A tryptophan stands on one helix of the anti-sigma factor antagonist from Salinispora arenicola, in a binding site that also takes in a neighbouring strand. That protein, or possibly one domain of it, is the target of an 89-residue minibinder. Every structure here is computed, and every gain, loss or tie is an estimate rather than a measurement.

Target: MGKRGDRFYIEVSERGRVVDVRATGEVDIATVGALRSVLWAAPADSVLRLDLTGVRVLSAAGVRALVAAHLRLRAGGGELVLVRPGPTVARVLRATGLHRVVRVVTDAPDPIADRALIAA

Starting binder: SILVIRFPKPVVEFGKINLEFEQELEKASPEELEKIKKKYEKKRKDLYKRAMKKLKEKGASEEELQQLRNQYLWFMRMARKMFEYFKSQ

Co-folded model of the target and the binder:
Amino acid sequence: MGKRGDRFYIEVSERGRVVDVRATGEVDIATVGALRSVLWAAPADSVLRLDLTGVRVLSAAGVRALVAAHLRLRAGGGELVLVRPGPTVARVLRATGLHRVVRVVTDAPDPIADRALIAA
Amino acid sequence: SILVIRFPKPVVEFGKINLEFEQELEKASPEELEKIKKKYEKKRKDLYKRAMKKLKEKGASEEELQQLRNQYLWFMRMARKMFEYFKSQ
Repeated sequence: MGKRGDRFYIEVSERGRVVDVRATGEVDIATVGALRSVLWAAPADSVLRLDLTGVRVLSAAGVRALVAAHLRLRAGGGELVLVRPGPTVARVLRATGLHRVVRVVTDAPDPIADRALIAA
Repeated sequence: SILVIRFPKPVVEFGKINLEFEQELEKASPEELEKIKKKYEKKRKDLYKRAMKKLKEKGASEEELQQLRNQYLWFMRMARKMFEYFKSQ
């Protein structure tokens, strides 16, 4: 269901100072500008939780976008948190050292999925 | 509220334009900012016009046309946030 429209997409939910973002698909040079635009929408004092469960590819451009978001949020008093990277993405985070400077969480609930359940 | 952004090809190109815009603003002197803003306003508008024409030629529904229009406005709004940030530096 929805096969043609589900190649790459971003879902955003904002509650107070917490911004939940879920990206799905491949984060590469073709898609990173859209992700970066969404990251700009988050207030600099927010805790931005980026759910990577559905991300199959994280390119060097994607890593640079995450570093830039991390620095902006930190300077504003907020924080970037990476949530549930799959094995391939986790290897990229380790290889680049990003896991040392950005918090990575592997067992957090999916607040966007839980929102649908709460609304029912 | 949940915002879902699904990216047909023109929306991905809007993202590329905004990335370039941000990069140019970051390197610019204060005197250059307005010229850069106008340059990228034209790039986004030209892309929007081409994408809208193509959708109309394909017989796209009014809902699809409105989706493209809303996405264009959304990317314009984000570009404005970028501009105001760099102008205030």

In the starting model, the binder's first strand pairs with the target's strand at I10 and V12, while its first and third helices meet the helix bearing the tryptophan, W40. Mutations are always in the binder. Each candidate is compared with the working design, the best so far, and replaces it only by improving on it.

Binder L3 makes a backbone hydrogen bond with target V12. Would swapping the working design for the L3V variant improve our hit?

Prediction: Yes, an improvement, and L3V is kept. The valine rests against target I118, and binder N18 gains a hydrogen bond to target S37. Valine's preference for strands may help.

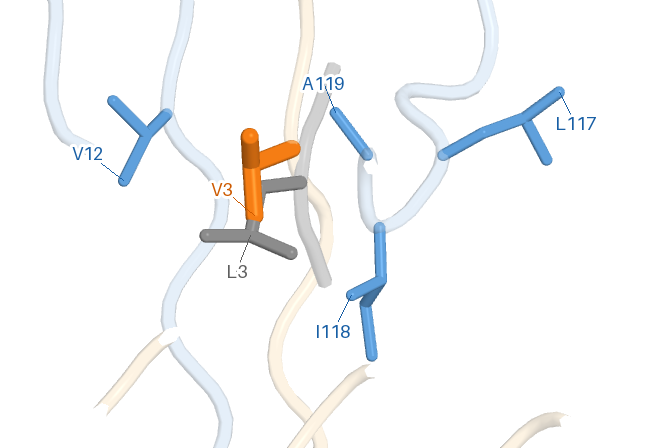
L3V near target V12 and I118, with the old side chain gray, the new one orange and target residues blue. These views use one predicted model apiece and draw its polar contacts as dashes; only those that persist from model to model count as bonds in the text.

Binder E64, on the third helix, has no lasting target contact. Is E64R expected to cost us any binding?

Prediction: No cost; binding holds, and E64 stays. Arginine makes no lasting contact either, which probably explains why reversing the charge matters so little.

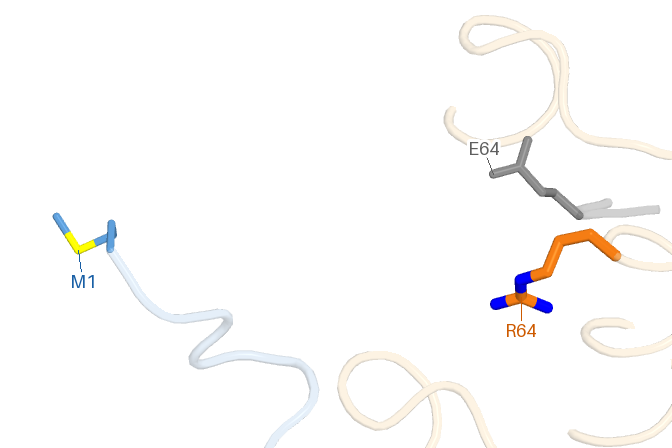
E64R, shown with target M1.

Binder I5 only grazes target I10. True or false: I5D would cost some predicted binding.

Prediction: True, binding is lost. The binder can no longer be placed with confidence. Aspartate is a poor strand former, and its charge probably sits badly beside a hydrophobic residue.

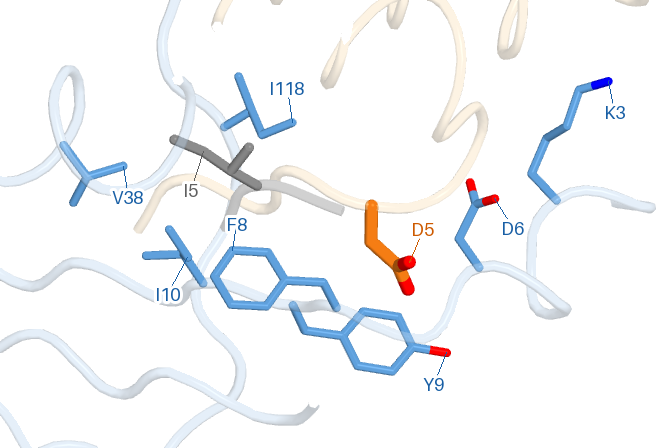
I5D overlaid on the earlier pose, near target F8, I10 and V38.

Besides I5 at target I10, binder G15 skims target G33, A34 and S37, and N18 hydrogen-bonds to that serine. Would I5K, G15P and N18Q together improve our hit?

Prediction: No, a large setback, with no reliable binding pose. A charge on the strand, a proline within a helix and a longer amide could each be responsible.

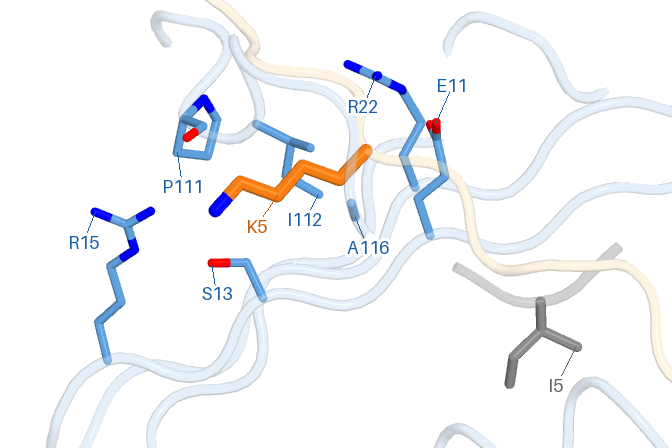
I5K overlaid on the earlier pose, with target E11, S13 and I112.

Binder I5 still just brushes target I10. Does I5L cost us any modelled binding?

Prediction: No, it gains binding, and L5 is carried forward. Its backbone hydrogen-bonds with target I10. Leucine stays hydrophobic but branches farther from the backbone, which may let the strands settle together.

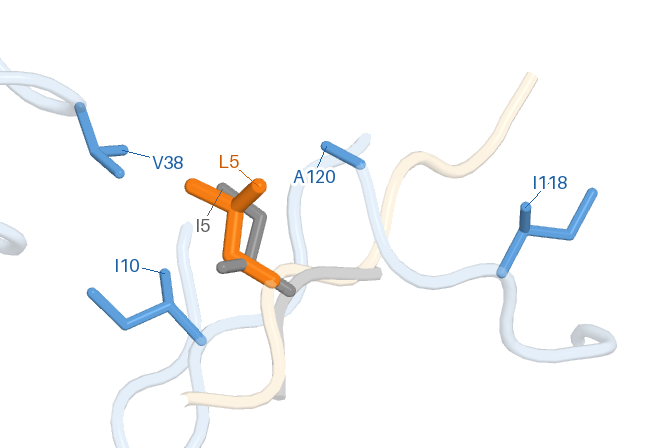
I5L near target I10 and V38.

Binder Y85 lies against target W40. True or false: Y85R would weaken predicted binding.

Prediction: True, binding is lost. Arginine still reaches W40, but the binder shifts, and its E22 loses both packing and a hydrogen bond there. The aromatic ring may help hold the pose.

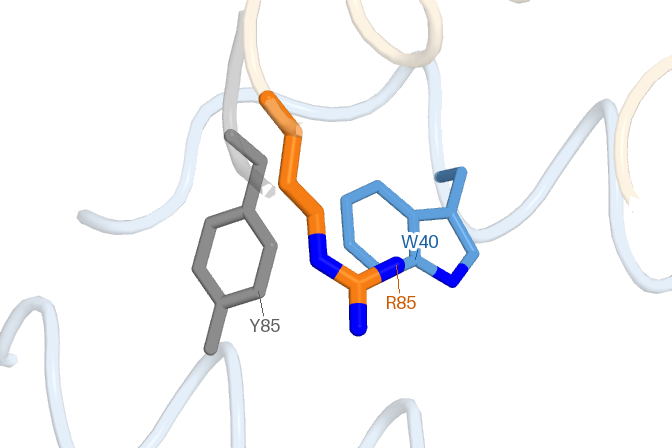
Y85R beside target W40.

Would replacing that same tyrosine on target W40 through Y85N improve our hit?

Prediction: No, a setback. Asparagine also touches W40, yet the pose moves and binder E22 and F86 both leave the tryptophan. Neither a long nor a short polar side chain seems to stand in for the ring.

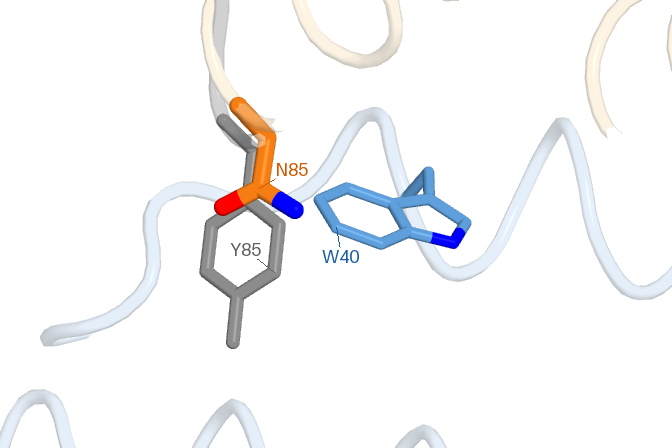
Y85N beside target W40.

Binder L5 pairs with target I10, and binder W74 rests on target S37 and V38. Are L5F and W74V expected to cost us binding?

Prediction: Yes, binding is lost. F5 keeps the backbone bond and presses on target I10 and V38, while V74 has no lasting contact. Removing the large ring at 74 may outweigh the added packing, but the mutations are not tested separately.

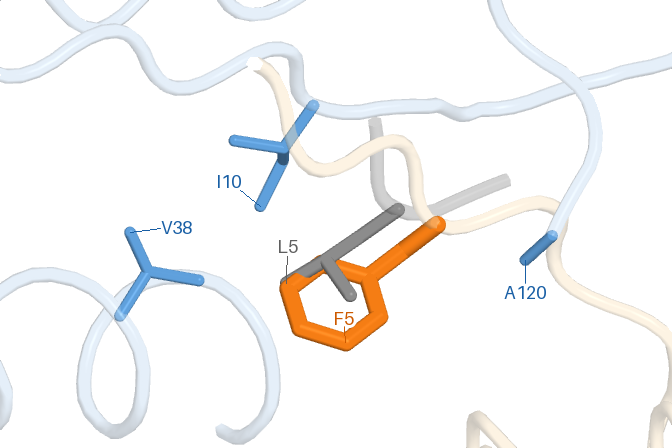
L5F near target I10 and V38.

Binder V3 shares a backbone hydrogen bond with target V12. True or false: V3Y would cost some predicted binding.

Prediction: True, binding is lost. Tyrosine keeps that bond and adds one to target E14, so the contacts do not explain the decline.

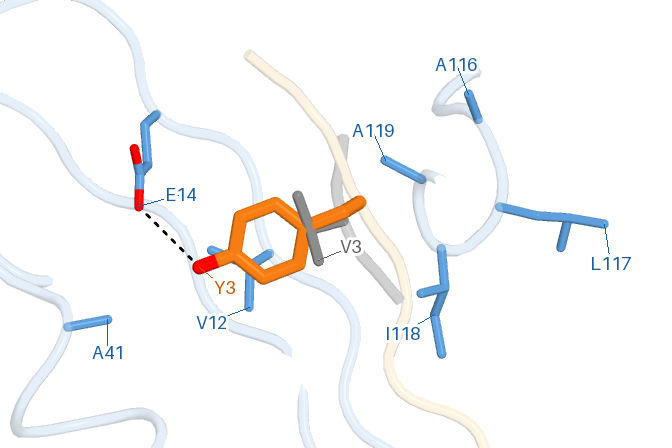
V3Y near target V12 and E14.

Binder R6, in the loop after the strand, leans on target Y9. Would the R6K variant improve our hit?

Prediction: Yes, an improvement, and K6 joins the working design. Lysine keeps the positive charge but merely brushes target R7, leaving the gain unexplained.

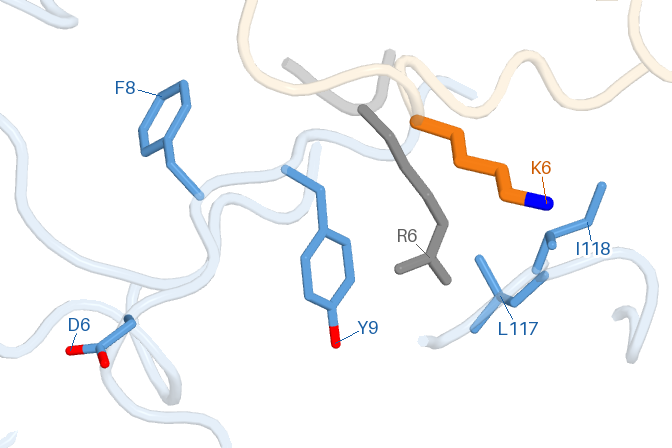
R6K near target D6, F8 and Y9.

On the binder's first helix, V11 grazes target A34, V12 grazes target A30 and T31, and E26 has no lasting contact. Do V11L, V12I and E26A cost us any modelled binding?

Prediction: No, they gain binding, and all are kept. L11 nestles against target F8, Y9 and A34, I12 meets target T31, and A26 stays clear. Slightly larger hydrophobic side chains plausibly fill gaps, though no single mutation can be credited.

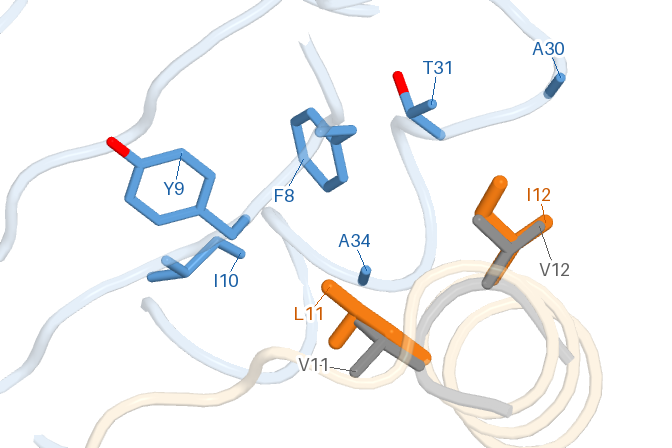
V11L and V12I near target F8, Y9, T31 and A34.

Binder P8, at the start of the first helix, rests on target R7. True or false: P8G would weaken predicted binding.

Prediction: True, and the loss is large. Glycine only skims target G5. With no side chain to pack and a very flexible backbone, it may loosen this end of the helix.

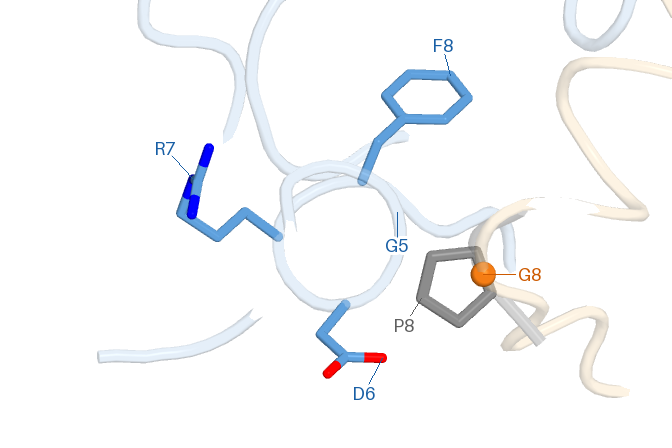
P8G near target G5, D6, R7 and F8.

Binder E22 packs against target R36 and W40, forming a salt bridge with the first and a hydrogen bond with the second. Binder F86 also lies on W40. Would E22M with F86H improve our hit?

Prediction: No, a setback. Methionine keeps only the packing on R36, and histidine loses steady contact. Either the missing polar bonds or the reduced cover on W40 could be the cause.

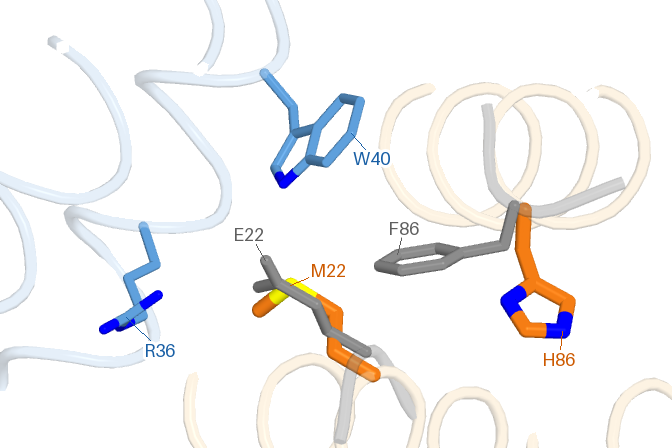
E22M and F86H near target R36 and W40.

Binder P8 sits against target R7, while binder R69 has no lasting contact. Are P8K and R69K expected to cost us binding?

Prediction: No, they gain binding, and both are carried forward. K8 hydrogen-bonds to the backbone of target D6 and lies along target F8, while K69 stays off the target. That suggests K8 is the contributor, although it is not tested alone.

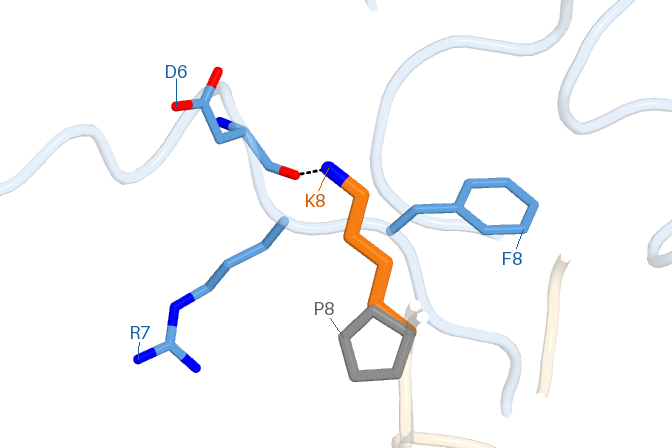
P8K near target D6, R7 and F8.

Binder W74 now touches target V12, E14 and A41. True or false: W74F would cost some predicted binding.

Prediction: False; it gains binding, and F74 is kept. Phenylalanine settles on target V12 and V38. A smaller, wholly nonpolar ring probably fits better between these valines.

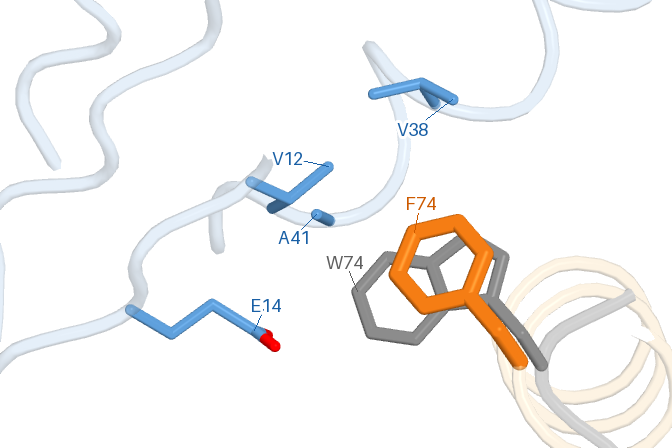
W74F near target V12, E14, V38 and A41.

Binder N18 hydrogen-bonds to target S37. Would N18Q on its own improve our hit?

Prediction: No, a large setback. Glutamine hardly reaches S37, and binder E22 loses its packing on target R36 and W40 and its hydrogen bond to W40. The extra methylene appears to misplace the amide, which may also have hurt the earlier candidate containing N18Q.

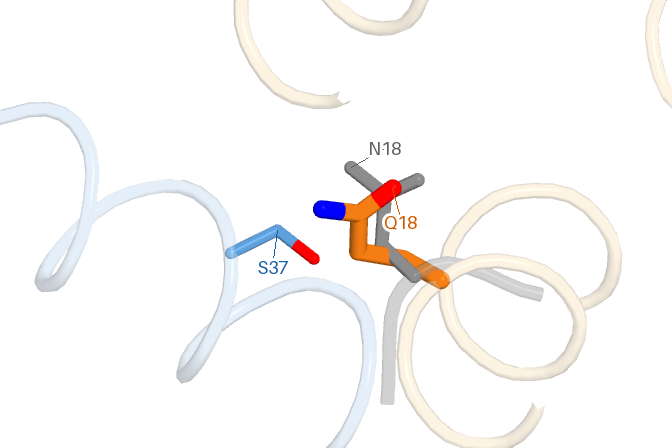
N18Q beside target S37.

Binder K8 engages target D6 and F8, and binder F74 covers target V12 and V38. Do K8E and F74I cost us any modelled binding?

Prediction: Yes, binding is lost. E8 finds contacts with target R7 and F8, but I74 only grazes target V38 and A41, and binder E22 again leaves target W40. As with W74V, a lost ring is a plausible cause, though the charge reversal may contribute.

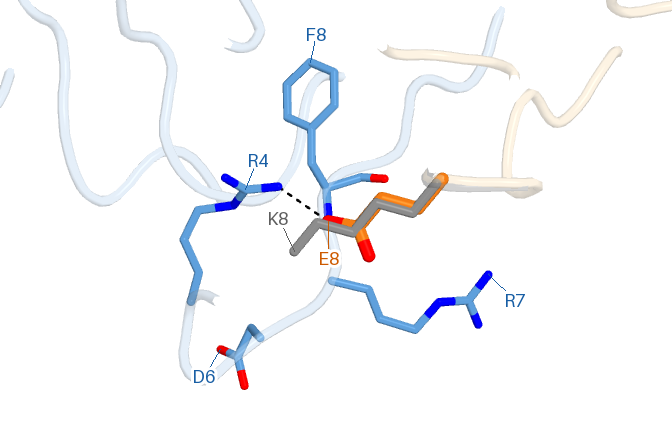
K8E near target D6, R7 and F8.

Binder I2 lightly touches target V12, S13 and I112. True or false: I2L would weaken predicted binding.

Prediction: False; binding is retained at about the same level, and I2 stays. Leucine brushes those residues plus target E11 and R115. Such loose contact probably cannot tell the isomers apart.

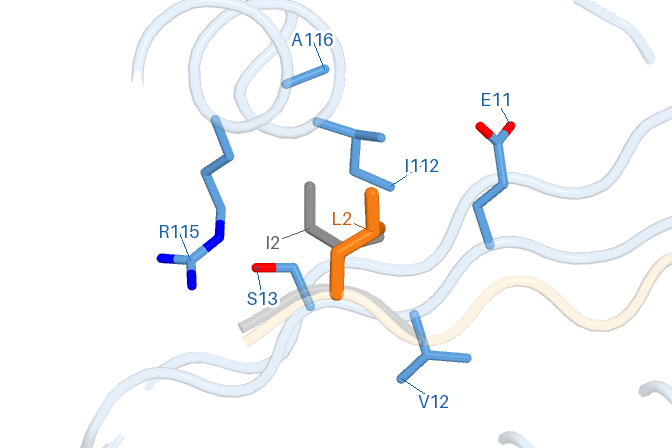
I2L near target V12, S13 and I112.

Binder L11 rests on target F8, Y9 and A34, L19 on target G33, and F75 on target A34 and S37. Would L11K, L19V and F75V together improve our hit?

Prediction: No, a large setback, and the binder's placement becomes uncertain. Putting a charge into a hydrophobic patch while shrinking the other side chains probably undermines the packing, though the blame cannot be divided.

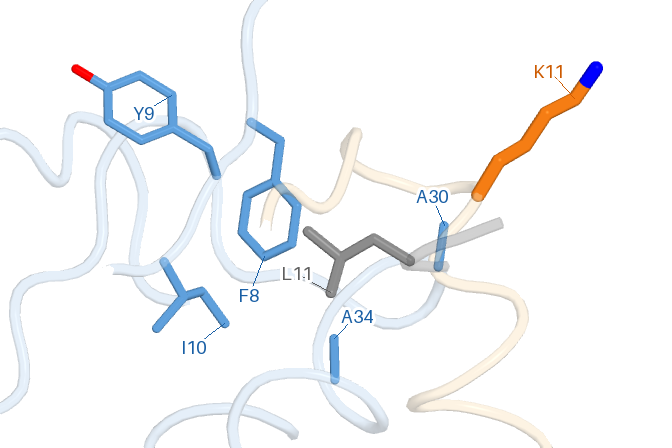
L11K overlaid on the earlier pose, near target F8, Y9 and A34.

The best design overall carries L3V, I5L, R6K, P8K, V11L, V12I, E26A, R69K and W74F. It is predicted to bind far better than the starting binder, with a confidently modelled interface.

Final binder: SIVVLKFKKPLIEFGKINLEFEQELAKASPEELEKIKKKYEKKRKDLYKRAMKKLKEKGASEEELQQLKNQYLFFMRMARKMFEYFKSQ

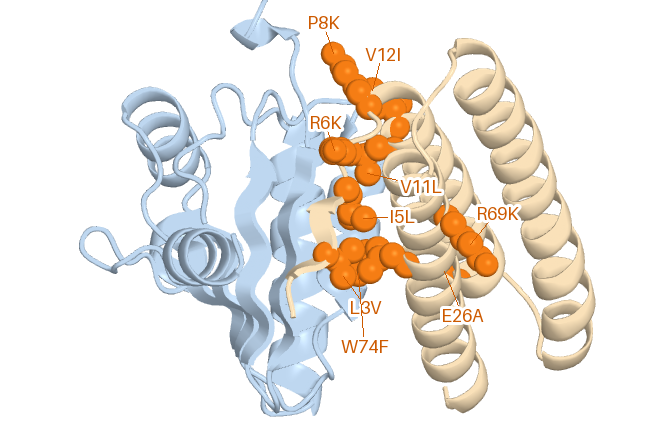
The final complex, with the target pale blue, the binder pale orange and side chains that differ from the start as orange spheres.

What does this target want from a binder? The predictions favor a strand that pairs with target I10 and V12, with valine at binder position 3 and leucine at 5, followed by lysine at 6. On the first helix they favor a design with lysine at 8 reaching target D6 and F8, and hydrophobic side chains at 11, 12 and 19 covering target F8, Y9, T31, G33 and A34. Binder N18 supplies a short amide for target S37, and E22 a carboxylate for target R36 and W40.

On the third helix, the predictions favor phenylalanine at 74 against target V12 and V38, and tyrosine at 85 on target W40. In the final model, binder M78, K81, M82 and F86 also surround that tryptophan, F75 covers target A34 and S37, and R77 forms a salt bridge with target E14.

The changes to avoid, by these estimates, are tyrosine at binder position 3, aspartate at 5, glycine at 8, glutamine at 18, and arginine or asparagine at 85. Aliphatic residues at 74, lysine at 11 and methionine at 22 are also suspect, though each is seen only alongside other mutations.